Side-chain replacements in a minibinder against a Deinococcus head-tail adaptor protein

The target was the Deinococcus head-tail adaptor protein: MTSVATVIDLVPGAVGVLGEPTAPSWAPREGTLPCASFPISRQGLERAQLLKVTATREVFLNPIPLNPSTTRLNVDGTTYAVKDSREWPQVTVVLAEEVN

The starting binder was: SKKKYLLIFEIEKEEEDEDGNIEESYYLIVADLDENDQLQIHVYDLEKGKVKIISVPYKDEDDDEESIKKEVLSILKKHGYDNVTKAFFFVLEQ

Every structure and every effect on binding described here came from computation rather than experiment.

The first round made V91->A in the binder's fifth strand, and the predicted grip was about as tight as the starting design's. Both residues hydrogen-bonded to target T2 through their backbone, which probably explains why trimming the side chain mattered little. The starting design stayed the best design so far.

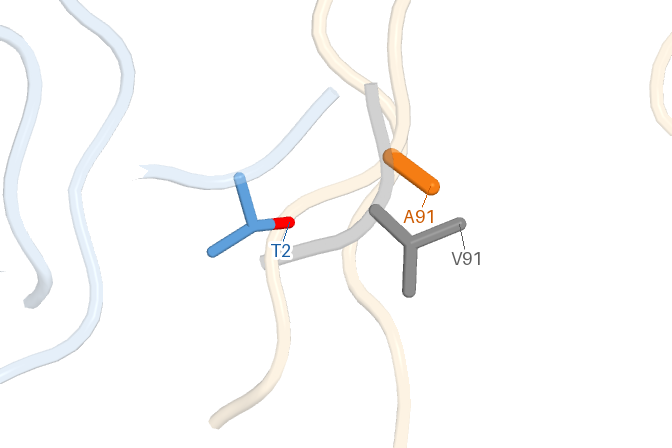
V91->A beside target T2, with the old side chain gray, the new one orange and the target's residues blue. Throughout, dashed lines are the polar contacts of just the one model drawn; the discussion ignores those that don't recur across predictions.

Next came L28->S in the binder's second strand, and affinity declined in silico. Leucine had rested against target F60, whereas the serine variant could not be placed reliably. A small polar side chain presumably made a poor partner for that aromatic ring.

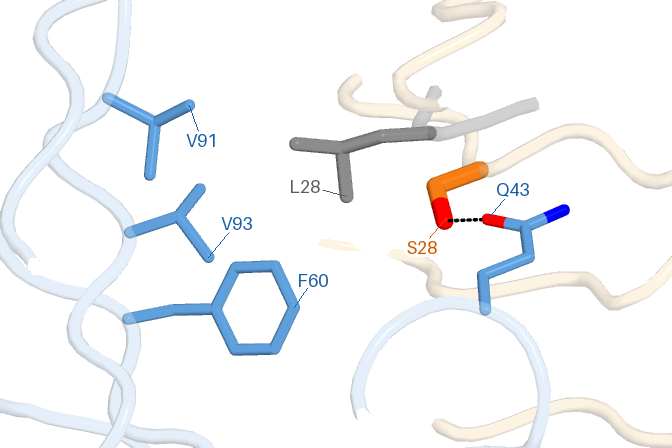
L28->S with target Q43, F60, V91 and V93.

By the model's reckoning, H42->E in the third strand bound as well as the best design so far. Histidine had leaned on target Q90, and glutamate kept that contact while adding a hydrogen bond to it. The bond may only have repaid the cost of taking the carboxylate away from water. Histidine stayed.

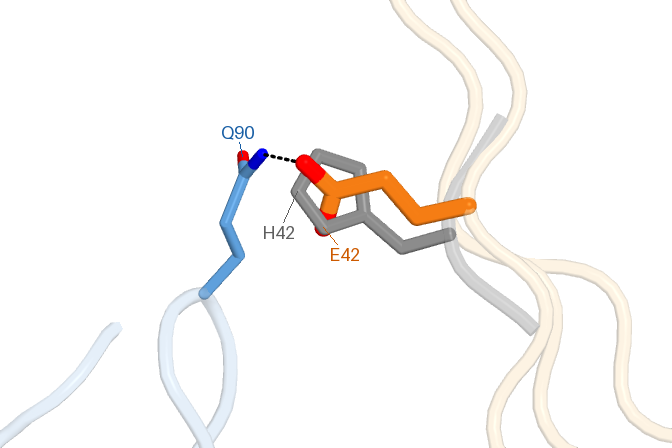
H42->E beside target Q90.

With L28->I, the modelled complex was about as tight as before. Isoleucine still lay against target F60, suggesting that either hydrophobic shape suited the site. Binder L46 also picked up contacts with target R86 and V93, to no evident benefit, and the replacement was not kept.

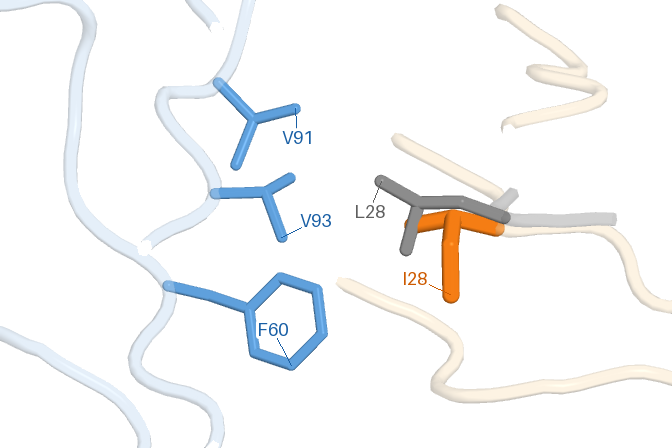
L28->I with target F60, V91 and V93.

Once L28->K was made, the binder was predicted to hold the target more loosely than the best design so far. No dependable structure emerged, but the likely trouble was a charge where leucine had met target F60. Together, serine, isoleucine and lysine pointed to a need for a nonpolar side chain here.

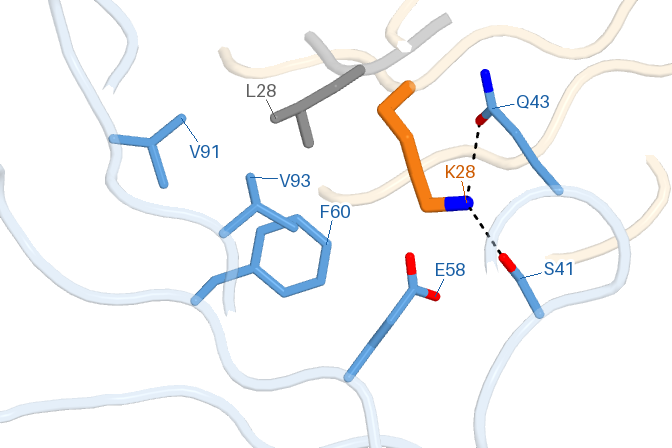
L28->K with target S41, Q43, E58, F60, V91 and V93.

The next round tried L6->E in the first strand, and computed affinity fell. This leucine had also sat against target F60. The variant's placement was uncertain, so I can only infer that a carboxylate was unwelcome on the same hydrophobic patch.

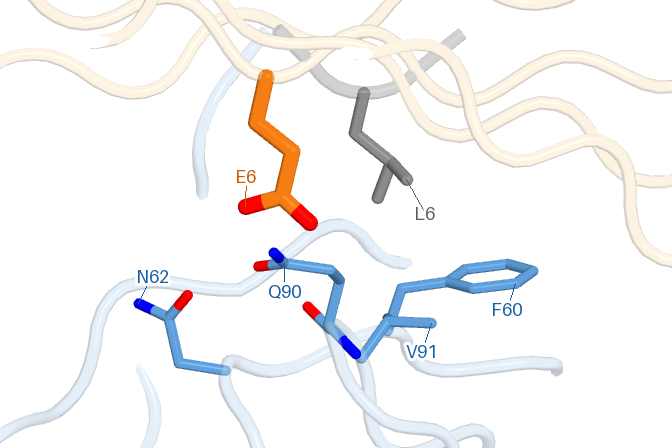
L6->E, laid onto the earlier design's pose, with target F60, N62, Q90 and V91.

D45->Y in the third strand and L46->F in the adjoining loop came together, and the model judged the result a weaker binder. The aspartate had only grazed target W88, while the leucine had nestled against target Q43 and W88. Two aromatic rings may have crowded that spot, but there was no trustworthy structure, and neither replacement was tested alone.

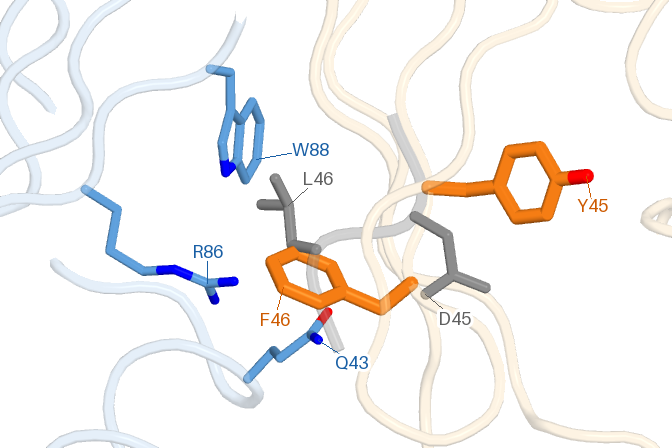
D45->Y and L46->F with target Q43, R86 and W88.

The complex bearing F90->I, in the fifth strand, was expected to be about as tight as that of the best design so far. Phenylalanine had reached target M1, A36, F38 and F60, while isoleucine kept only A36 and F38. The aromatic ring therefore seemed dispensable, though the replacement was not carried forward.

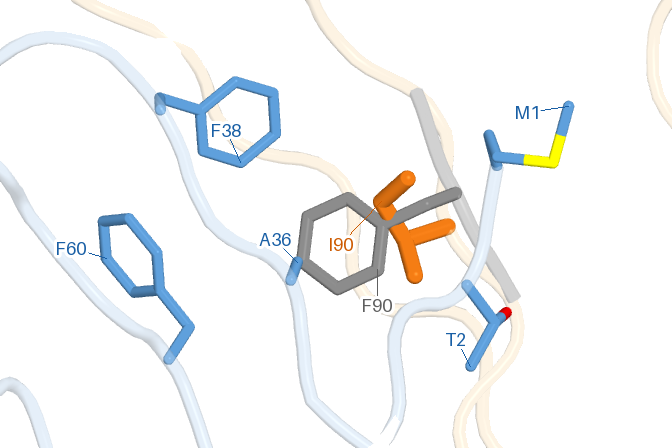
F90->I with target M1, T2, A36, F38 and F60.

K4->A, in a loop near the binder's N-terminus, loosened the predicted grip. Lysine had hydrogen-bonded to target N62 and Q90, and to the backbone of Q90 as well. The variant's position was unclear, but a methyl group cannot make such bonds, which plausibly accounted for the loss.

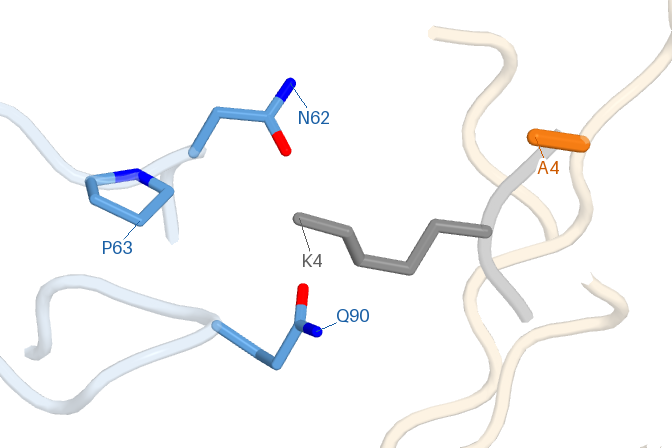
K4->A, laid onto the earlier design's pose, with target N62, P63 and Q90.

K4->T followed, and affinity again dropped in silico, with no reliable arrangement to inspect. Threonine can form hydrogen bonds, but it was probably too short to reach target N62 and Q90 as lysine had. The starting design was still the best design so far.

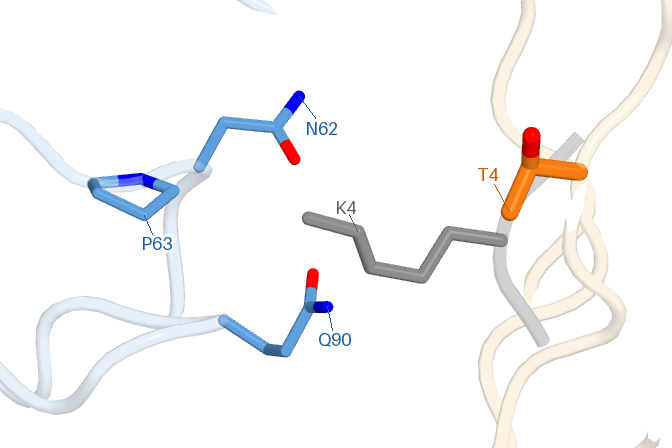
K4->T, laid onto the earlier design's pose, with target N62, P63 and Q90.

The next round paired V43->I in the third strand with V91->P, giving a stronger binder by the model's estimate. Binder position 43 had no lasting contact with the target before or after. Proline, which lacks an amide hydrogen, only brushed target T2, where valine had made a backbone hydrogen bond. Binder V51 gained contact with target W88, while binder Y26 eased off target Q43 and binder L92 left target P34 and L61. These contacts did not clearly explain the gain, and neither replacement could be credited alone. Both were carried forward.

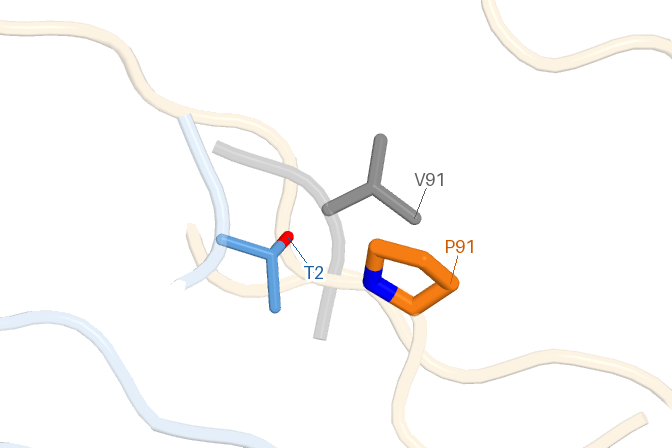
V91->P beside target T2.

Adding Y26->D in the second strand gave a complex predicted to be looser than this new best design so far. Tyrosine had only skimmed target R42 and Q43, whereas aspartate formed a salt bridge with R42 and settled against Q43. However, binder V51 lost its contact with target W88. That loss may have outweighed the new ion pair, and tyrosine stayed.

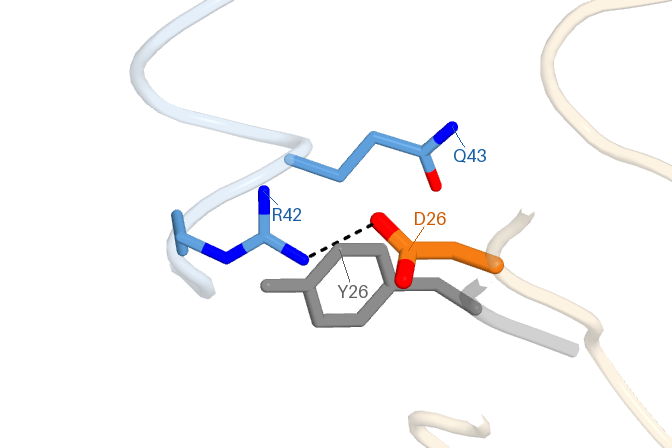
Y26->D with target R42 and Q43.

Once F90->L was made, the binder was predicted to grip far more tightly than the best design so far. By this stage the phenylalanine rested only on target T2. Leucine instead tucked against target C35 and L61, and the binder shifted on the target. Binder L6 traded target F60 for Q90, binder I8 traded target F38 for V91, binder K4 lost a hydrogen bond to target Q90, and binder E10 came near the similarly charged target E58. Leucine's shape may have allowed a better overall seating, although isoleucine had been tried in a different background, so the two were not directly comparable. Leucine was kept.

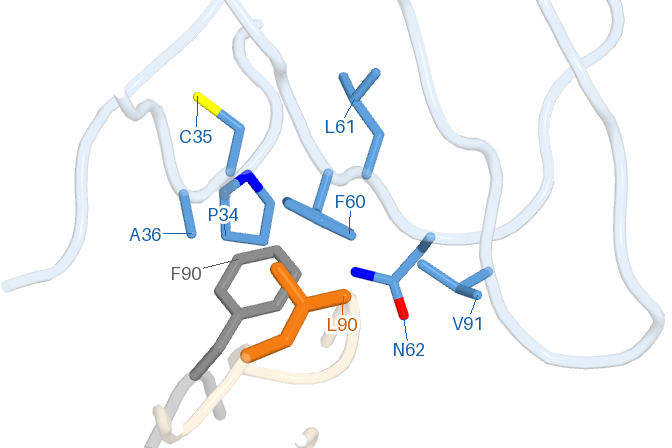
F90->L with target P34, C35, A36, F60, L61, N62 and V91.

With E47->H, in the loop after the third strand, computed affinity was on par with the best design so far. Glutamate had sat near the negative charge of target E46, and histidine made no persistent contact. The repulsion was probably mild, and the replacement was not adopted.

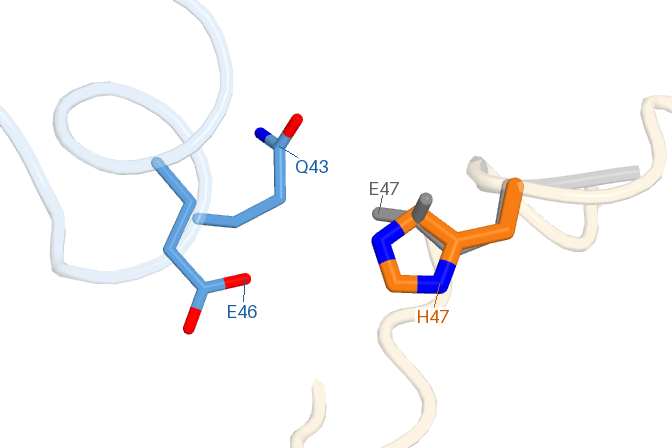
E47->H with target Q43 and E46.

By the model's reckoning, K86->R in the fifth strand made a far stronger binder. Lysine had lain against target F38 and F60 and formed a salt bridge with target E58. Arginine kept F38 and the salt bridge, and added a hydrogen bond to the backbone of target P39. Its broad guanidinium group can serve several partners at once, which may explain the advantage. Elsewhere, binder L28 moved from target W88 to F60, binder Y44 hydrogen-bonded to the backbone of target Q90, and binder V51 met target W88. Binder I8 and E10 let go of target V91 and F60, respectively. Arginine was carried forward.

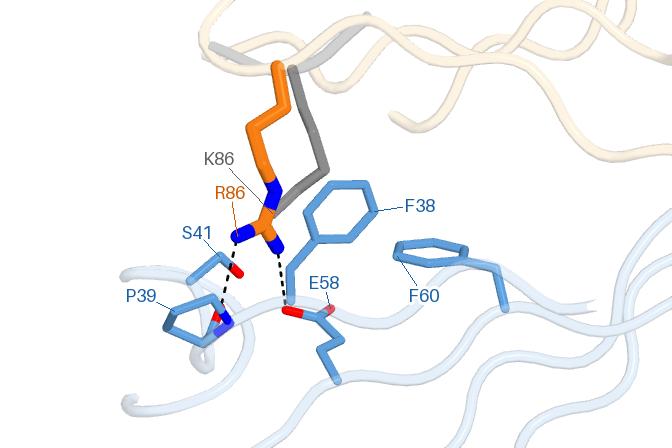
K86->R with target F38, P39, S41, E58 and F60.

R86->V together with E93->L, in the binder's C-terminal loop, gave a complex expected to be far looser than with the best design so far. Valine held none of arginine's contacts with target F38, P39 and E58. Leucine still touched target N62, but without the backbone hydrogen bond to it or glutamate's contact with target P34. Binder L6 also lost target Q90 and binder Y26 lost target E46, and new packing against target F60 and V91 did not make up the difference. Losing arginine was a plausible cause, but the two replacements were not separated.

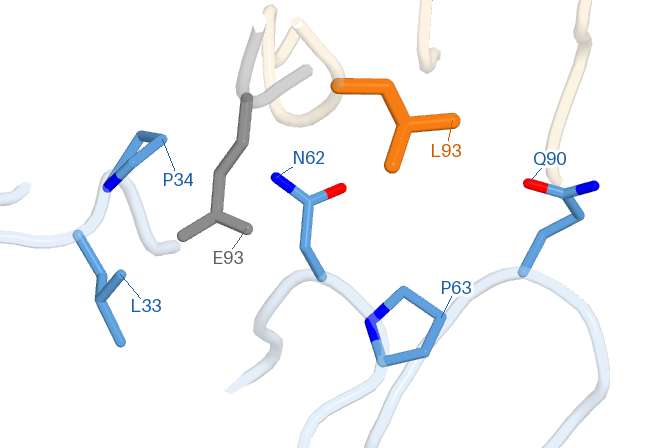
E93->L with target L33, P34, N62, P63 and Q90.

The best design overall carried V43->I, K86->R, F90->L and V91->P, and was predicted to bind far better than the start: SKKKYLLIFEIEKEEEDEDGNIEESYYLIVADLDENDQLQIHIYDLEKGKVKIISVPYKDEDDDEESIKKEVLSILKKHGYDNVTRAFFLPLEQ

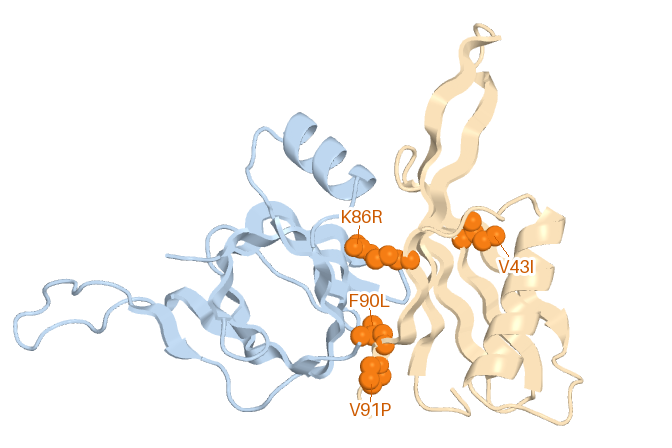
The whole final complex, with the target pale blue, the binder pale orange and the side chains that differ from the start as orange spheres.

The predictions favored hydrophobic cover for target C35, F38, F60 and L61, supplied by binder L28, F88 and L90, with isoleucine also tolerated at 28. Beside that patch, they favored arginine at binder position 86, reaching target E58 and the backbone of P39. Binder L6, V30, H42, Y44, L46 and V51 held the target's W88 to Q90 stretch, while binder P91 and E93 made backbone hydrogen bonds to target N62. Binder I43 and P91 were supported only as a pair.

The predictions disfavored serine or lysine at binder position 28, glutamate at 6, aspartate at 26, paired aromatics at 45 and 46, and valine at 86 combined with leucine at 93. Short side chains at binder position 4 also fared poorly, at least before the binder shifted. An extra hydrogen bond or salt bridge did not by itself promise tighter predicted binding, and seemed to help most when the surrounding hydrophobic packing held too.